# Side-chain substitutions in a minibinder against GrpE

The starting design is an 85-residue helical minibinder that lays its second and third helices against a helical surface of bacterial GrpE, the nucleotide exchange factor for DnaK.

Target sequence: MPQKKKQEQDKAAAVNQVPQEEEASVAEKSEPSAEEVLAESQAEAQKNWDLYLRERAELENYRKRMQREKEDLARFANENLLRDMLPILDNLERAVDHAEQDQEGGLLEGVQMTLDQFRKTLERLGVVPVAAIGETFSPDCHEAMGQLESAEHAPNTVVQEMQKGYTLNDRLLRPALVMIAKAPADSSKD

Starting binder sequence: GDEEIAAFQKKLEAEVKKYDGEDGPLMLLVYASFKAMSAARPFLTKEARQKIMRVLLKSLPMMERLGISEELRRDFMKQLKELAQ

Co-folded model of the target and the binder:
């Protein structure tokens, strides 16, 4: 404060902390002393510092929130693209299955190597297939399309996989489409 | 032709290798999908090829966001259309 003609009072208690008053020879009680001005300035500086710290914390909290929102939006867009790419893998696997029945090993090997790269890349992205054949049916990750009589499998066991399901980092992208076992007619009826 | 697709695959592979962040694996997946479509083309119906093309074209906004050149994005569209024929 460059202003010393008019002074505002503050909460300073230690008036004797400013020894320069002895040379002045006179202490004026109605005007703020040098100790009172100093204490007021220190209190204002502390208040401004506390305000600064609070504003810094608020800005950091805002920055963290905006960063999370940005990351969430990117994750959603990537998830939609990944979900749309699963039919590509389905079509390629179907094409390879047909080629294995009728075709040359050289072309088939090239496609299989590329499919392996596709699957490994999905795994790096956190996209993994749902376990289906041989598992107990779970509505959390399977969608039953129907039932097949089976003497070999317990009821509610998945016996056919019509379409692979996938998860992304433990979240379901699409369920596996399956057929589940039921007891043979002779053993299941009353 | 086959030589043009191979030359384009080299360009795309080189560009994909520049990405180390979270989007790198997704770009690698797009590249792997293009390679697989090209390799499996004799075994795919025209309908399947067109379906794959439409899905892969959905990656163009991501490519633009990553700073992939407009020239390479146009080449990608051109090669996809040729593979889908």

On binder helix 2, Leu29 sits among the target's Met85, Phe118, Thr121, Leu122 and Leu125, while Phe43 reaches a patch around target Ala99, Leu107 and Val111. Helix 3 covers target Ile88 with Ile52, Val55 and Leu56. Among the polar contacts, binder Lys35 hydrogen-bonds to target Gln117, and binder Lys58 forms a salt bridge with target Asp84.

All structures and binding effects here are computed predictions, not experimental measurements. Each trial modifies the working design, meaning the best variant so far.

## Trial 1: L29F and V55Y

Carrying L29F and V55Y, the binder is predicted to bind far worse than the working design. Leu29 occupies the hydrophobic pocket by target Phe118, and Val55 lies against target Asp84, Met85 and Ile88. The variant cannot be placed reliably, so its contacts are unknown. Aromatic rings may overcrowd these sites, though either substitution could be responsible.

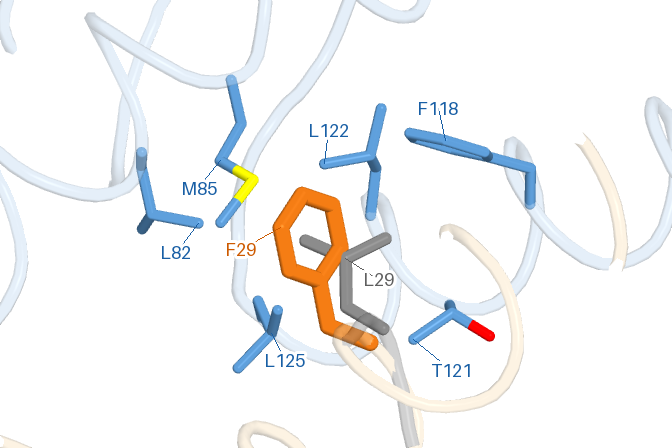
L29F beside target Met85, Phe118, Leu122 and Leu125, with the old side chain gray, the new one orange and target residues blue. Here and below, any dashes link polar atoms that lie close in one sampled model; the text follows the consensus of the predictions, so the two can differ.

## Trial 2: A40M and L44K

A40M with L44K yields a binder expected to grip the target far less firmly than the working design. Ala40 rests on target Val111, and the loop residue Leu44 grazes target Asn91, Leu92 and Ala95. No dependable bound structure emerges. Methionine may need more room than is available, or lysine may bring charge too near a nonpolar surface.

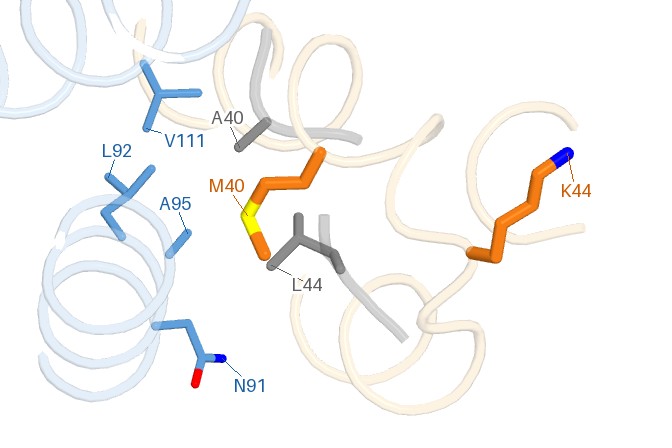
A40M and L44K with target Asn91, Leu92, Ala95 and Val111.

## Trial 3: L26K and L28V

Judged against the working design, the L26K and L28V variant's modelled hold is looser. Leu26 contacts target Asn78, Leu81 and Leu82, while Leu28 meets target Thr121. The new arrangement is uncertain, but lysine plausibly suits the target's leucines poorly, and valine is both shorter than leucine and less favorable in a helix.

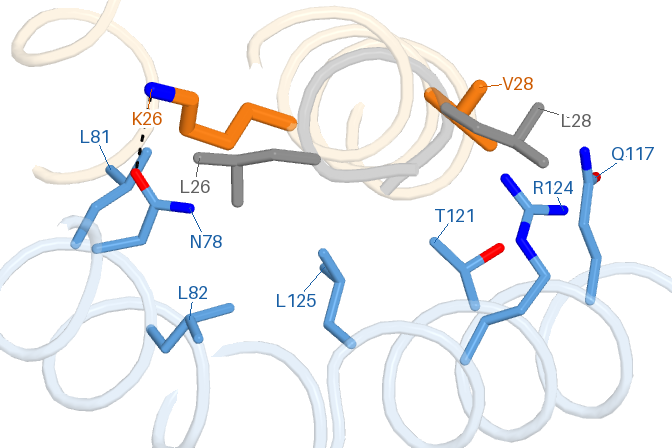
L26K and L28V with target Asn78, Leu81, Leu82 and Thr121.

## Trial 4: D23Y and L26D

The prediction for D23Y with L26D is a setback. Binder Asp23 only brushes target Asn78, so Leu26 has more packing to lose. With no trustworthy placement of the variant, one can only infer that a carboxylate is costly to bury beside target Leu81 and Leu82.

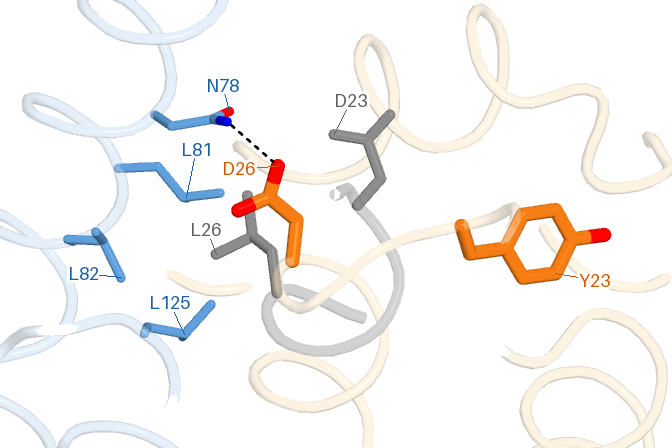
L26D and D23Y with target Asn78, Leu81, Leu82 and Leu125.

## Trial 5: L44R and V55L

With L44R and V55L in place, the target is predicted to be engaged far worse than by the working design. The variant's position is unresolved. Arginine puts charge where binder Leu44 skims target Leu92, and leucine may fit less neatly than Val55 against target Met85 and Ile88.

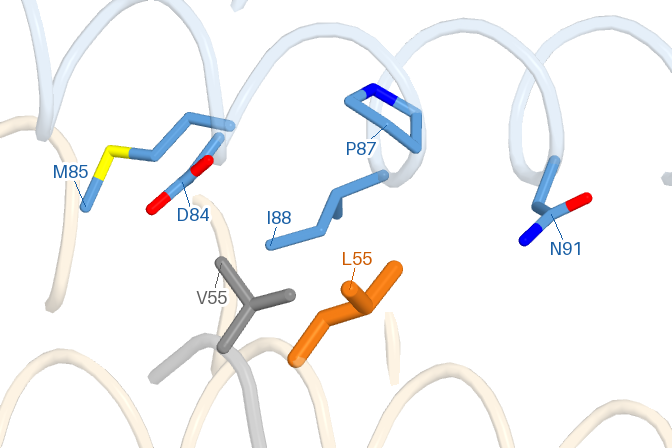
V55L with target Asp84, Met85 and Ile88.

## Trial 6: K35Y and I52F

Carrying K35Y and I52F, the binder is computed to bind worse than the working design. Tyrosine removes the amine that bonds to target Gln117, and phenylalanine puts a rigid ring where Ile52 meets target Ile88. Either could hurt, but the model is too unsure of the complex to show new contacts.

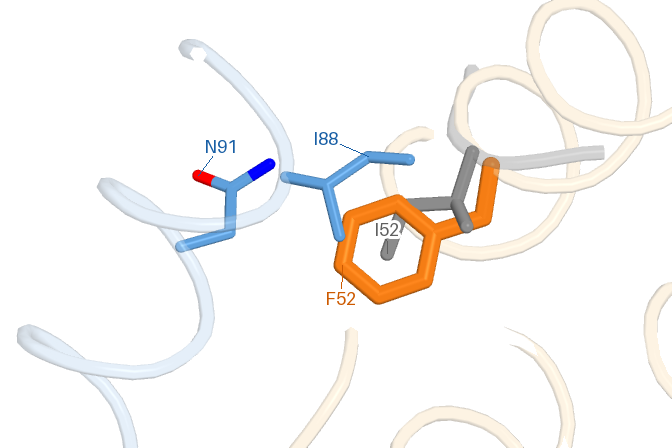
I52F with target Ile88 and Asn91.

## Trial 7: S33F and F43S

S33F with F43S yields a binder predicted to grip less firmly than the working design. Small Ser33, next to target Phe118, becomes bulky, while position 43 gives up the ring spanning target Ala95, Ala99, Gln103, Leu107 and Val111. Crowding and lost hydrophobic cover are both plausible, with no reliable structure to distinguish them.

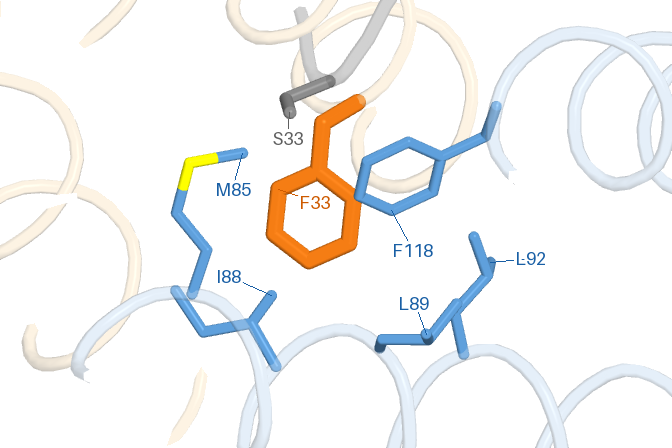
S33F with target Met85, Ile88 and Phe118.

## Trial 8: F43L and K51E

Judged against the working design, the F43L and K51E variant's predicted hold is far firmer. At the end of helix 2, Leu43 keeps target Ala99, Leu107 and Val111 from phenylalanine's broader footprint. On helix 3, Glu51 grazes target Asn91 as lysine does, and also target Pro87.

Elsewhere, binder Ser33, Leu44 and Ala48 gain packing against target Ile88, Leu92 and Asn91 respectively, while Ala36 loses target Thr114. A smaller but still hydrophobic residue at 43 may let the helices settle better, although the charge reversal at 51 could also contribute. Both substitutions enter the working design.

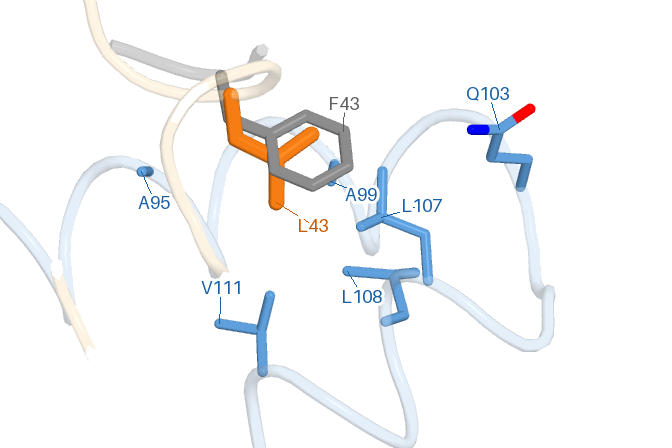
F43L with target Ala95, Ala99, Gln103, Leu107 and Val111.

## Trial 9: K58R and M62V

K58R with M62V amounts to a predicted setback. On helix 3, Arg58 preserves the packing and salt bridge with target Asp84. Met62, however, rests against target Leu81, whereas Val62 hardly reaches it or target Asn78. Binder Leu28 also loses target Thr121. The shorter reach at 62 is a likely cause, though it is not tested alone.

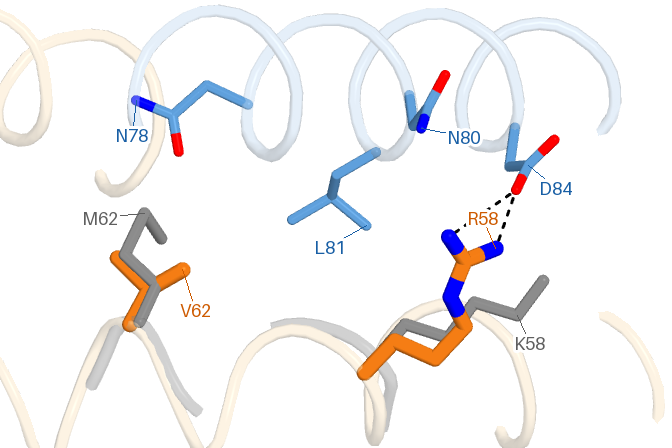
K58R and M62V with target Asn78, Leu81 and Asp84.

## Trial 10: S33M and A36Q

With S33M and A36Q in place, the target is expected to be engaged about as well as by the working design. Met33 keeps target Ile88 and Phe118 and adds Met85 and Leu89. Gln36 keeps target Leu92, adds packing on Thr114 and Leu115, and hydrogen-bonds to Thr114 and the backbone of Val111 and Leu115.

Binder Met37 and Arg65 gain contacts too, but Leu26, Leu28 and Leu43 lose target Leu81, Thr121 and Ala99 respectively. Gains in the middle of helix 2 may be offset by losses toward its ends. Neither substitution is kept.

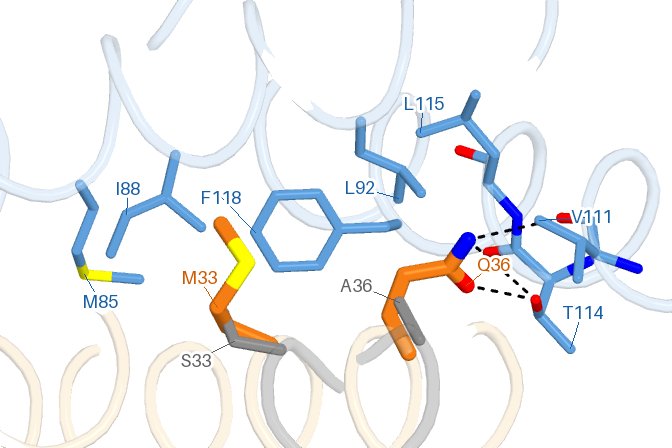
A36Q and S33M with target Met85, Ile88, Thr114, Leu115 and Phe118.

## Trial 11: D23P and K35L

Carrying D23P and K35L, the binder is predicted to bind far worse than the working design. In that design, Asp23 hydrogen-bonds to target Asn78, and Lys35 lies along target Thr114 while bonding to Gln117. Pro23 makes no lasting contact, and Leu35 merely brushes Thr114. Small packing shifts elsewhere apparently fail to make up for the lost polar links.

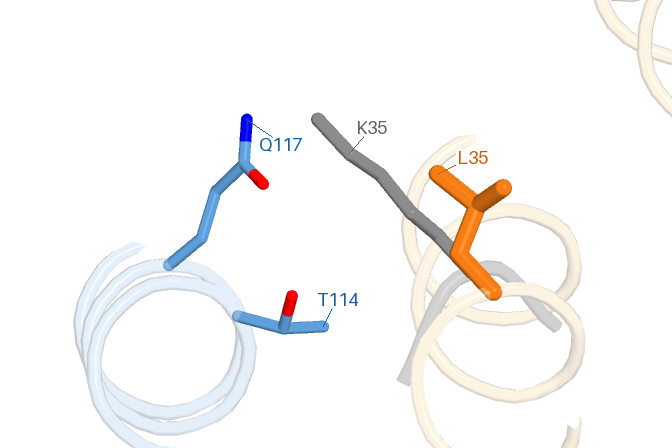
K35L with target Thr114 and Gln117.

## Trial 12: L26H and K35Q

L26H with K35Q yields a binder modelled to grip far less firmly than the working design. His26 retains leucine's neighbors, target Asn78, Leu81 and Leu82, but a polar ring probably gains less from that setting. Gln35 makes only glancing contact with target Thr114 and Gln117, without lysine's hydrogen bond. Binder Asp23 also loses its bond to Asn78, and Lys58 its packing against target Asp84.

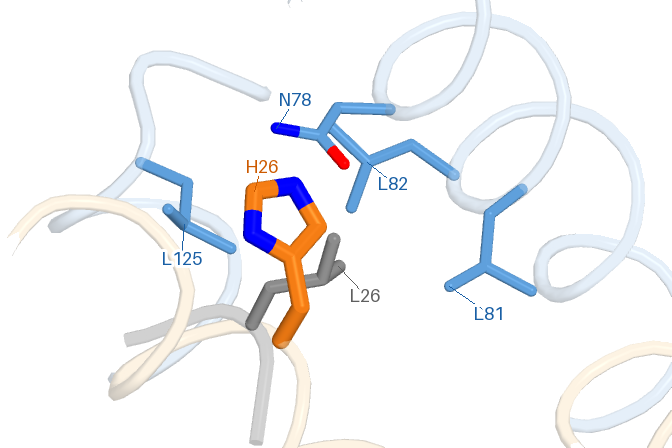
L26H with target Asn78, Leu81 and Leu82.

## Trial 13: P25K and A48T

Judged against the working design, the P25K and A48T variant's computed hold is firmer. Early in helix 2, Lys25 keeps proline's contact with target Leu125 and adds a hydrogen bond to the backbone of target Arg124. On helix 3, Thr48 meets target Asn91 as alanine does. Binder Ala36 and Lys58 lose packing against target Leu92 and Asp84 respectively. Longer reach at 25 may explain the gain, but threonine could share the credit. Both substitutions are carried forward.

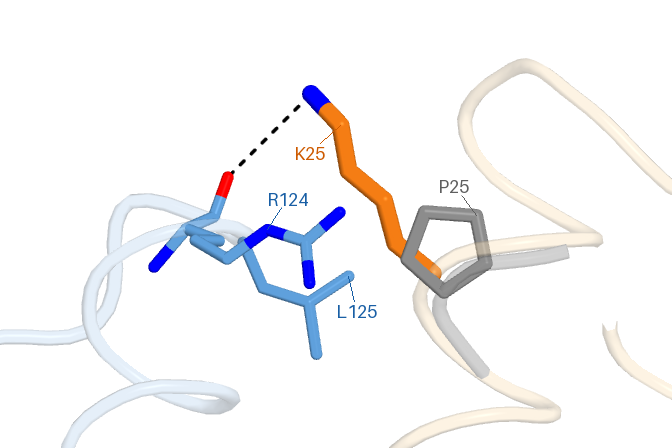
P25K with target Arg124 and Leu125.

## Trial 14: L43A and L44N

The prediction for L43A with L44N is a large setback. In the working design, Leu43 contacts target Gln103 and Leu107, and Leu44 covers target Leu92. Ala43 only skims target Ala95, and Asn44 lightly touches target Asn91 and Ala95. Distant binder residues Asp23, Leu26 and Val30 lose contacts as well, suggesting that these leucines help seat the whole helix.

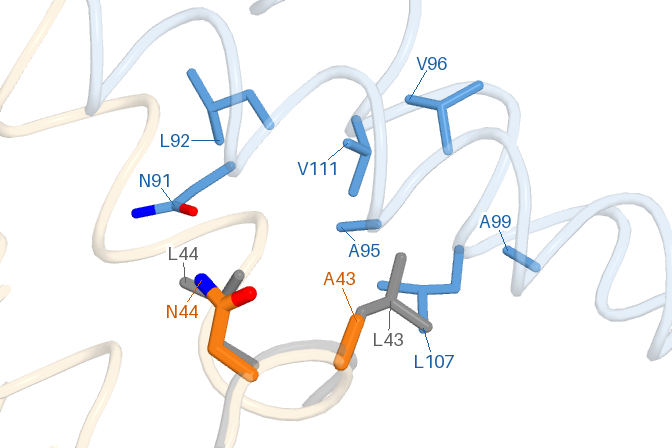
L43A and L44N with target Asn91, Leu92, Ala95 and Leu107.

## Trial 15: L29Y and A36W

With L29Y and A36W in place, predicted engagement of the target is far worse than with the working design. Leu29 fills its hydrophobic pocket, while Ala36 sits lightly by target Leu92, Thr114 and Phe118. The variant has no convincing bound arrangement. Tyrosine may force bulk and a hydroxyl into the pocket, and rigid tryptophan may not fit where flexible glutamine does.

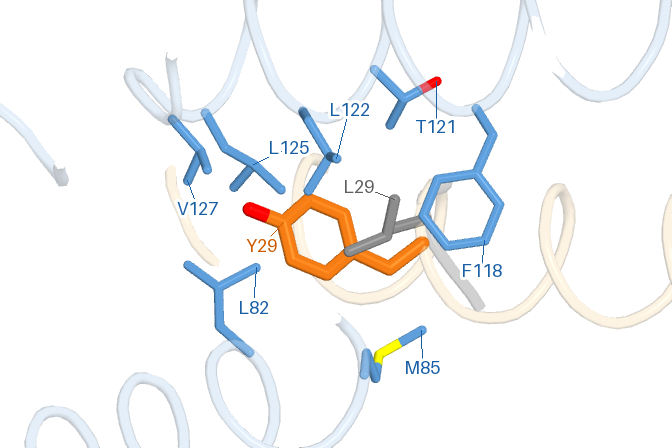
L29Y laid onto the earlier design's pose, with target Met85, Phe118, Leu122 and Leu125.

## Trial 16: K25L and I68A

Carrying K25L and I68A, the binder is predicted to bind better than the working design. Leu25 trades the backbone hydrogen bond for packing against target Arg124 and keeps target Leu125. Binder loop position 68 has no consistent target contact before or after.

Binder Leu26 shifts from target Leu81 and Leu82 to Leu125, Ala32 gains target Phe118, and Lys35 gains target Thr114, while Asp23 loses its bond to target Asn78. Since lysine and leucine at 25 both accompany improvements, reaching Arg124 may matter more than the kind of contact, though an indirect effect of I68A remains possible. Both substitutions are kept.

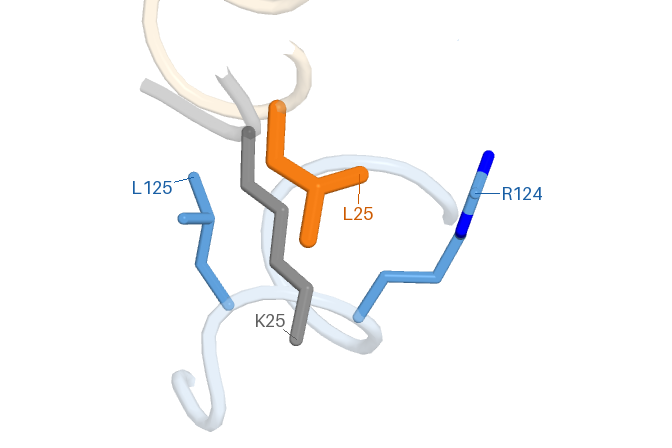
K25L with target Arg124 and Leu125.

## The best design: P25L, F43L, A48T, K51E and I68A

The trial 16 variant ranks highest overall. It is predicted to bind far better than the starting design, and its interface is modelled with confidence.

Final binder sequence: GDEEIAAFQKKLEAEVKKYDGEDGLLMLLVYASFKAMSAARPLLTKETRQEIMRVLLKSLPMMERLGASEELRRDFMKQLKELAQ

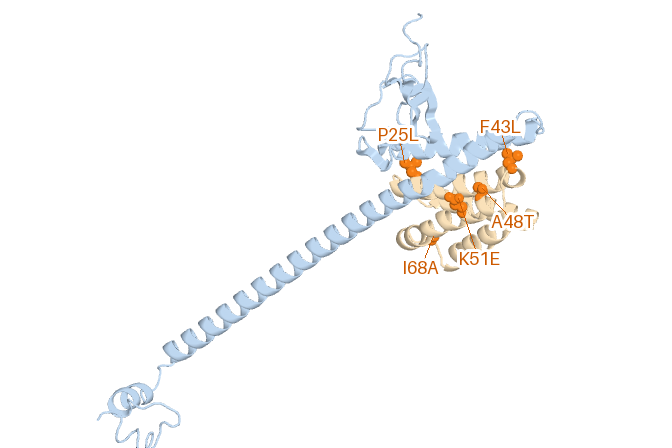
The whole final complex, with the target pale blue, the binder pale orange and the side chains that differ from the start as orange spheres.

## What GrpE wants from a binder

The predictions favor a face of medium-sized aliphatic side chains, although paired substitutions make each positional preference an inference. At the center, binder Leu29 fills the pocket by target Met85 and Phe118, while Ile52, Val55 and Leu56 cover target Ile88. Binder leucines at 25 and 26 meet target Leu125 at one end. At the other, Leu43 lies by target Ala99 and Leu44 by target Leu92.

Around this core, the predictions favor binder Lys35 beside target Thr114 and Gln117, a positive charge at 58 facing target Asp84, and a long Met62 reaching target Leu81. Binder positions 33 and 36 tolerate flexible, larger side chains without a net gain.

They disfavor aromatic rings at binder positions 29, 33, 36, 52 and 55, polar or charged residues at 26 and 44, very small residues at 43, and replacement of Lys35. Extra contacts alone do not ensure stronger predicted binding, so each side chain is best judged by how the whole interface sits around it.